# Nanobody variants against acetoacetate decarboxylase

The target was bacterial acetoacetate decarboxylase: MSNHYEIQGQTVKLPVEVRDASSGTVMYRVDRQAACRIIPPEFEADESAPGQTQLCLVMVDYRDNDLGDYNEVGVVFFVRPKGQPEAEIGTYIHRLPVNQSFTQQAGLEIWGFPKTVEEIDFSVSENSATCVLTMGGEHALTLTLPRGGDAETAETPAVGYTLIEGSPHRIAFSRGGKQEGTHPGGDGVSLELGSHPMADELRSLGLPDLPPLLSSWSEHFFGTFGEVEKL

The starting nanobody, numbered sequentially rather than by an antibody scheme, was: QWQLVESGGGLVQAGGSLRLSCTASGFSISNYFMGWYRQTAGNEREWVAWITTKGSTQYADSVKGRFTISRDNAKNTVYLQMNSLKPEDTAVYYCAALAPRDFDRLFRLYWGQGTPVTVSS

This is the structural model for those sequences.
């Protein structure tokens, strides 16, 4: 039962496979106390330096994926379950707008991902990619990241954390990619925040004025989203 | 236990040189991209230099031609040679590590505690 789900008249089997996507990320160092006001109390923000934690913004163009062809924007923190100091640090997804109804329902029902159906315009140029997110008719953000890289990364397990029915759960997933690059500093990164409440949350963390620590790009991202384990 | 420990900071006159070191313990740097960041009083941490696992280097425009990053995987140490120092180079310098293959932490940098550098005019 737990590895099959009925979503909009279609059976989805775990693990969900991503076979090809483009993915860009940018990382910021933010005030930990400010992040703790956003992160659910069941989780504890990682303390990457005294009083500081890390925030990642993610933009994805899924081209070949069991959940379909769509775009995605992510607001991601690094956490562990509260009261478990030996637990692995993993990702916690605070916001996950998408532009496709099937993946919104699948993500929520299977993994408790906070997906909403929004307008996303994902475009690429020779050296950069730009994502424009509109939520509820309001501009939320425009993010531009540098493209490029020639590294290959083997598919490797990773850990996520989520809330399902108010209870913390651990998600097993994996990811790898081809034509990947890591771009230190903020050159080529542009972030414009709009009027939506998501933009206000990012302003409360100091964006867009904070300089990025680094950005990364994967031209041919692949991986899996696997089973959920109640903690 | 994973640690990055910076050393070699201090007080130097403008035009002088310093060599910073960052030694890792609890893990091998050979699998990590390594970098230097700096933070001036009242400002955010900014990137300075970066070296890949294969030894390719990148530098911020403000330090190009003056600073050189290098790695010695056998000694588990990364260096920043800083020449022709200017008062605006005054900062706390931080070593950082990023695993290109550690996807459960691909968005997380590991940091040292920093080493202060003061460049007097």
């Amino acid at each position: 039962m737990s590895n099959h789900y009925e979503i909009q008249g279609q059976t989805v089997k775990l693990p969900v496979e991503v076979r090809d996507a483009s993915s860009g990320t940018v990382m910021y160092r933010v005030d930990r106390q400010a992040a703790c006001r956003i992160i659910p109390p069941e989780f504890e923000a990682d303390e990457s330096a005294p009083g500081q934690t890390q925030l990642c913004l993610v933009m994805v163009d899924y081209r070949d994926n069991d959940l379909g062809d769509y775009n995605e924007v992510g607001v991601v923190f690094f956490v562990r379950p509260k009261g478990q100091p030996e637990a692995e640090i993993g990702t916690y997804i605070h916001r996950l707008p998408v532009n496709q109804s099937f993946t919104q329902q699948a993500g929520l029902e299977i993994w408790g991902f906070p997906k909403t159906v929004e307008e996303i315009d994902f475009s690429v140029s020779e050296n950069s990619a730009t994502c424009v997110l509109t939520m509820g008719g309001e501009h939320a953000l425009t993010l531009t990241l540098p493209r490029g890289g020639d590294a290959e990364t083997a598919e490797t397990p990773a850990v996520g954390y989520t809330l399902i029915e108010g209870s913390p759960h651990r998600i097993a997933f994996s990811r790898g990619g081809k034509q990947e690059g890591t771009h230190p500093g903020g050159d080529g990164v542009s972030l414009e925040l709009g009027s939506h409440p998501m933009a206000d949350e990012l302003r409360s963390l100091g964006l867009p004025d904070l300089p990025p620590l680094l950005s990364s790009w994967s031209e041919h991202f692949f991986g899996t989203f696997g089973e959920v384990e109640k903690l | 236990q994973w640690q990055l420990v910076e050393s070699g900071g201090g007080l130097v006159q403008a035009g002088g040189s310093l060599r910073l070191s960052c030694t890792a313990s609890g893990f091998s740097i050979s699998n990590y991209f390594m970098g230097w960041y700096r933070q001036t009083a009242g400002n955010e941490r900014e990137w300075v230099a970066w070296i890949t696992t294969k030894g390719s280097t990148q530098y911020a425009d403000s330090v190009k031609g003056r600073f050189t990053i290098s790695r010695d995987n056998a000694k588990n140490t990364v260096y920043l040679q800083m020449n022709s120092l200017k008062p605006e180079d005054t900062a706390v310098y931080y070593c950082a590590a990023l695993a290109p293959r550690d996807f459960d932490r691909l968005f997380r940098l590991y940091w040292g505690q920093g080493t202060p550098v003061t460049v007097s005019s």

Every structure here was predicted, and every binding outcome was inferred from those structures rather than measured.

## Gln58Phe + Phe103Asp

The first mutant, Gln58Phe + Phe103Asp, was predicted to bind far more weakly, so the starting design remained the current lead. Gln58 in CDR2 had only grazed target Thr182 and Pro184, while Phe103 in CDR3 had rested against target Arg175. The mutant could not be placed reliably on the target. Trading an aromatic ring for a small charged group may have cost packing, but neither edit was tested alone.

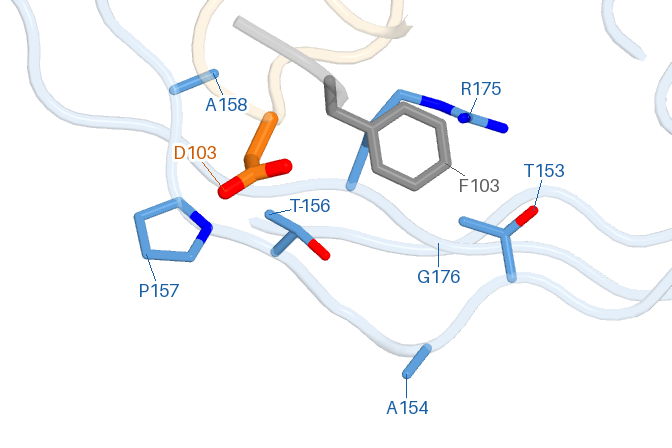
Phe103Asp is shown with the old side chain in gray, the new one in orange, and target residues including Ala158 and Arg175 in blue. Only one of the repeated predictions is pictured each time, with dashes for its possible hydrogen bonds; only those that persist from model to model count as bonds in the text.

## Phe33Trp

Phe33Trp in CDR1 was predicted to weaken binding and was dropped. Phenylalanine had packed against target Thr182. The larger indole may not have fitted there, though the mutant gave no dependable complex in which to check.

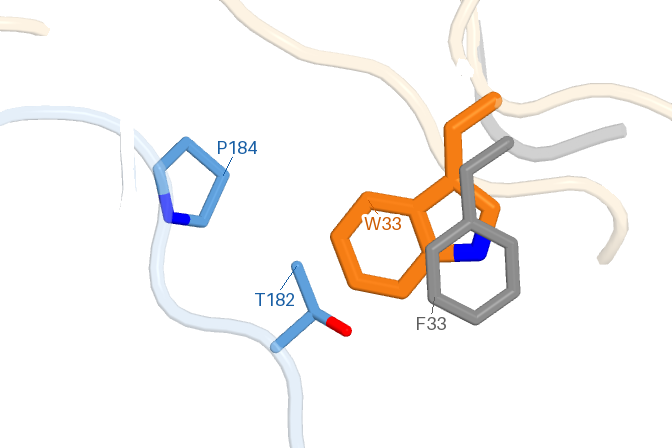
Phe33Trp is shown beside target Thr182 and Pro184.

## Phe33Asn + Asp104Val

With Phe33Asn + Asp104Val, computed binding went up sharply, and this mutant became the current lead. The nanobody shifted, and both its Asn33 and Trp50 formed hydrogen bonds to target Thr182, whose hydroxyl suits a polar partner. In CDR3, Asp104 had brushed target Ala158, Val159 and Arg175, whereas valine found no consistent partner. The new bonds or the removal of a poorly paired charge could have helped, but the credit could not be divided between the edits.

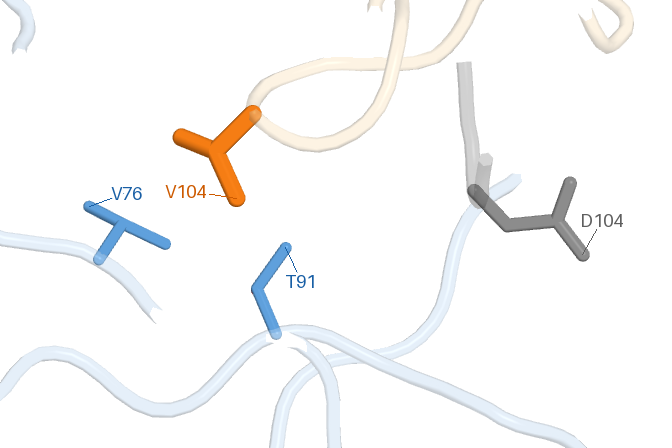
Asp104Val is shown near target Val76 and Thr91, with the old binder laid onto the new pose.

## Val104Leu

Val104Leu left computed binding essentially unchanged and was not kept. The longer side chain reached target Ser23, Thr25, Tyr62, Arg175 and Phe225, but apparently met them too lightly to add useful packing.

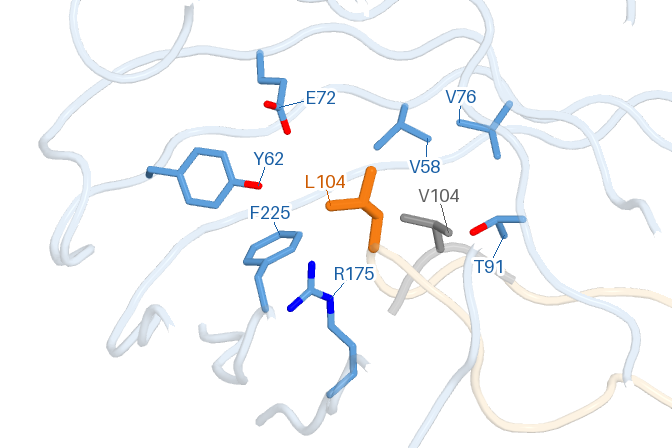
Val104Leu is shown among target residues including Tyr62, Arg175 and Phe225.

## Phe107Met

The CDR3 mutant Phe107Met was predicted to bind about as tightly as the current lead, which stayed in place. Phenylalanine had lain against target Ser216, while flexible methionine settled on target Thr25 and Met27. Binder Asn33 lost its bond to target Thr182, and binder Leu98 its packing with target Leu214, so gains and losses may have cancelled.

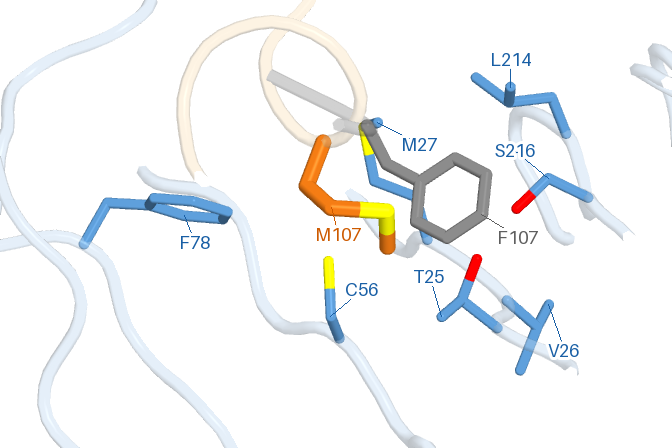
Phe107Met is shown with target Thr25, Met27 and Ser216.

## Phe103Leu

Phe103Leu made little difference to predicted binding and was set aside. In the current lead, Phe103 packed among target Phe173, Arg175, Phe221 and Phe225, with a backbone hydrogen bond to Arg175. Leucine only skimmed target Ala158 and Arg175. The contacts did not explain why this loss cost so little.

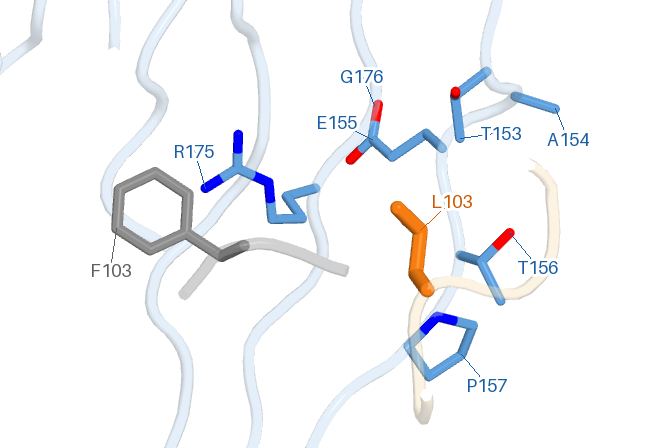
Phe103Leu is shown near target Thr156, Pro157 and Arg175, with the old binder laid onto the new pose.

## Leu98Ile

Computed binding went down with Leu98Ile in CDR3, so leucine stayed. It had packed against both target Thr182 and Leu214, whereas isoleucine kept only Leu214, and binder Trp50 lost its hydrogen bond to Thr182. Since the two side chains are isomers, branching closer to the backbone probably suited this spot less well.

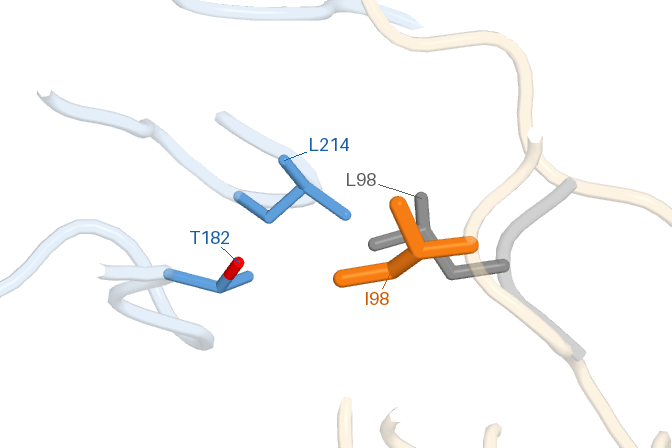
Leu98Ile is shown with target Thr182 and Leu214.

## Val104Gly

Val104Gly was predicted to strengthen binding and was carried forward. Where valine had lacked a regular partner, glycine lightly met target Thr156, Pro157 and Ala158 in a shifted complex. Binder Trp111 gained a hydrogen bond to target Gln54, while binder Asn33 and Trp50 lost theirs to target Thr182. As valine and leucine had fared alike, backbone freedom may have mattered more here than hydrophobic bulk.

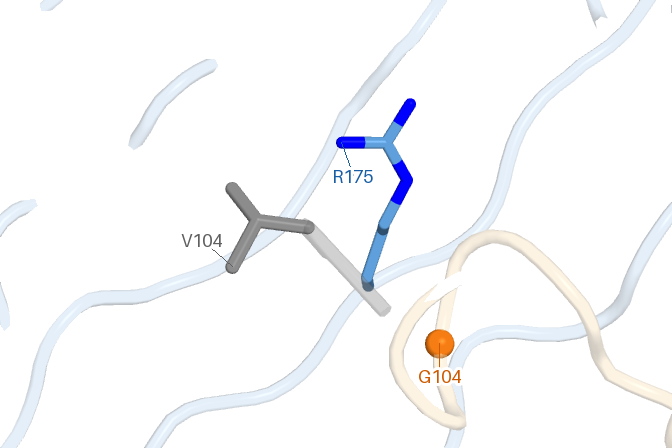
Val104Gly is shown near target Arg175, with the old binder laid onto the new pose.

## Trp50Arg

Trp50Arg in CDR2 was predicted to weaken binding greatly and was discarded. The indole had covered target Thr182 and Pro184, and with arginine no trustworthy arrangement emerged. Aromatic faces pack well on proline rings, and a flexible, charged side chain was probably a poor substitute.

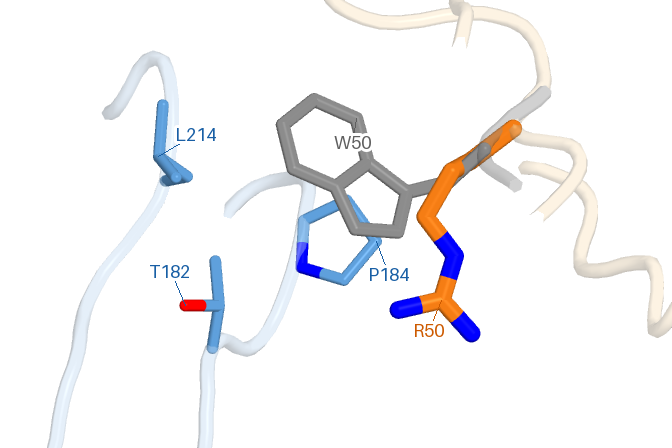
Trp50Arg is shown with target Thr182, Pro184 and Leu214.

## Arg108Phe

Computed binding held about level with Arg108Phe in CDR3, and arginine was retained. It had formed a salt bridge with target Asp46 and leaned on target Phe78, whereas phenylalanine packed against target Asp46 and Ile89. Binder Leu109 also lost contact with target Met27, and binder Trp111 its bond to target Gln54. The new packing may have offset these losses.

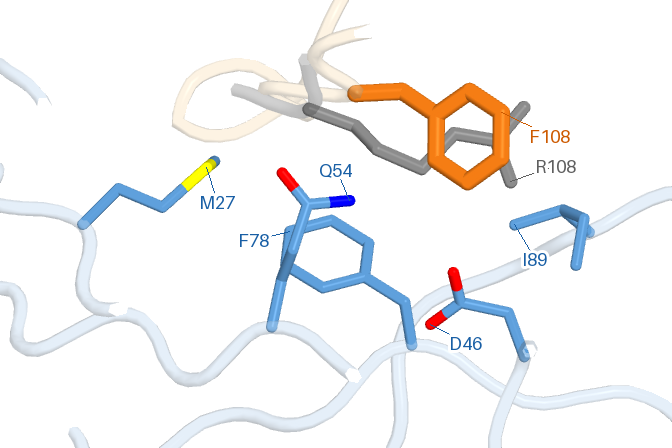
Arg108Phe is shown with target Asp46, Phe78 and Ile89.

## Asp102Gly

The CDR3 mutant Asp102Gly was predicted to bind more tightly and became the current lead. Aspartate had made no lasting contact, and glycine only grazed target Thr91, Ala158 and Arg175. As the nanobody shifted, its Asn33 and Trp50 regained their bonds to target Thr182, and Trp50 added packing on target Leu214, although binder Trp111 lost its bond to target Gln54. The benefit was probably indirect, arising from a more pliable loop or the removal of an unpaired charge.

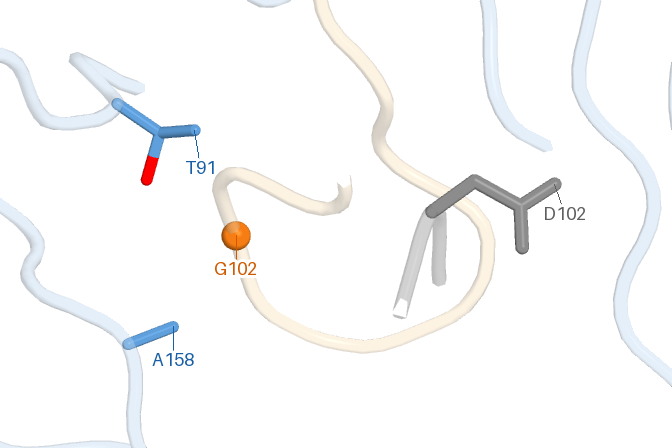
Asp102Gly is shown near target Thr91 and Ala158, with the old binder laid onto the new pose.

## Pro100Trp

Pro100Trp in CDR3 was predicted to leave binding much the same and was not adopted. Proline had only brushed target Arg175, while tryptophan packed against it and target Thr182 and Ser216. Binder Phe107 gained packing but lost its backbone bond to target Gln54, and binder Arg108 and Leu109 also gave up contacts. The extra bulk seemed to redistribute interactions without a net gain.

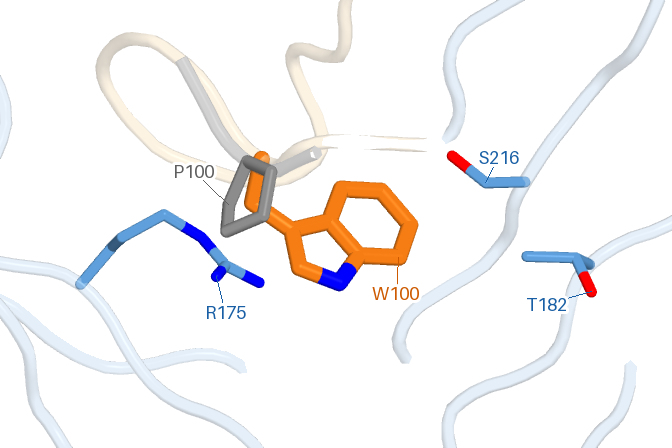
Pro100Trp is shown with target Arg175, Thr182 and Ser216.

## Arg105Thr

Computed binding went up with Arg105Thr in CDR3, and the edit joined the current lead. Arginine had reached target Glu180 for a salt bridge and bonded to the backbone of target Gly181. Threonine gave these up, but its hydroxyl bonded to target Ser23, Thr25 and the backbone of Gly24. Its own backbone kept a bond to target Thr25 and added others to Ser23 and Ser216, while packing on target Trp217 and Ser218 persisted. A short polar side chain probably let the loop lie closer to these strands.

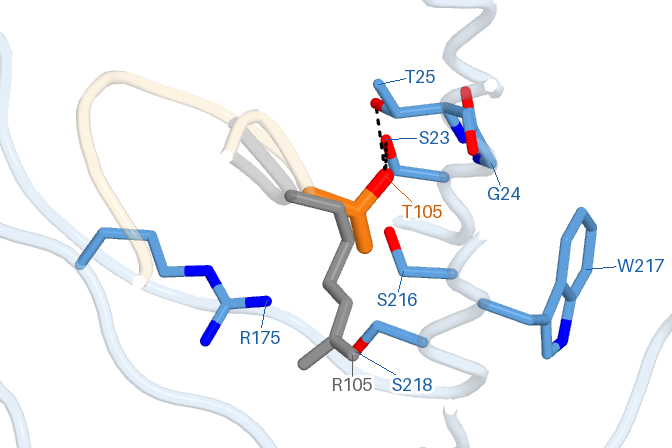
Arg105Thr is shown with target Ser23, Gly24, Thr25 and Ser216 to Ser218.

## Leu106Ile

Leu106Ile in CDR3 scarcely changed predicted binding, and leucine was kept. Both residues made a backbone hydrogen bond to target Thr25 and packed against target Val58 and Val76, with isoleucine exchanging target Cys56 for Phe78. This hydrophobic patch apparently accepted either shape, even though binder Arg101 lost its contacts with target Phe78, Glu88 and Ile89.

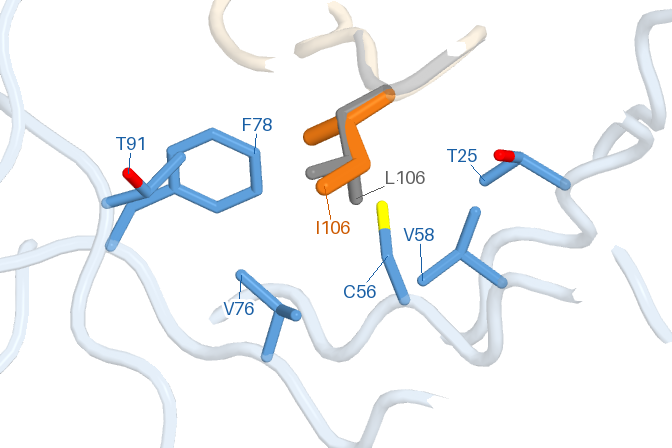
Leu106Ile is shown with target Cys56, Val58, Val76 and Phe78.

## The final design and what the target favored

The best design carried Phe33Asn + Asp102Gly + Asp104Gly + Arg105Thr and was predicted to bind far more tightly than the start, through a confidently modelled interface.

Its sequence was: QWQLVESGGGLVQAGGSLRLSCTASGFSISNYNMGWYRQTAGNEREWVAWITTKGSTQYADSVKGRFTISRDNAKNTVYLQMNSLKPEDTAVYYCAALAPRGFGTLFRLYWGQGTPVTVSS

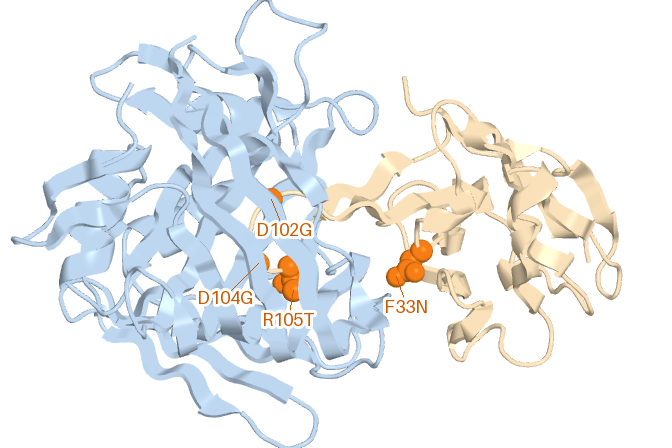
The whole final complex is shown with the target in pale blue, the binder in pale orange, and side chains that differ from the start as orange spheres.

The predictions favored a CDR3 that hydrogen-bonded to the target's strands, with threonine at binder position 105 facing target Ser23 to Thr25, and glycine at binder positions 102 and 104. Hydrophobic binder residues surrounded these bonds: Phe103 on target Val58, Ile93 and Phe225, Leu106 on target Cys56, Val58 and Val76, and Phe107 on target Met27 and Leu214. Related hydrophobic side chains were tolerated at all three, and the salt bridge from binder Arg108 was replaceable.

Around target Thr182, Pro184 and Leu214, the predictions favored binder Trp50 and Leu98, accompanied by Asn33, which was never tested alone. The nanobody's Tyr37, Leu109 and Trp111 gathered on target Leu213, and its Trp47 covered target Pro184, though none was varied. The predictions argued against arginine at binder position 50, isoleucine at 98, tryptophan at 33, and the combination of phenylalanine at 58 with aspartate at 103.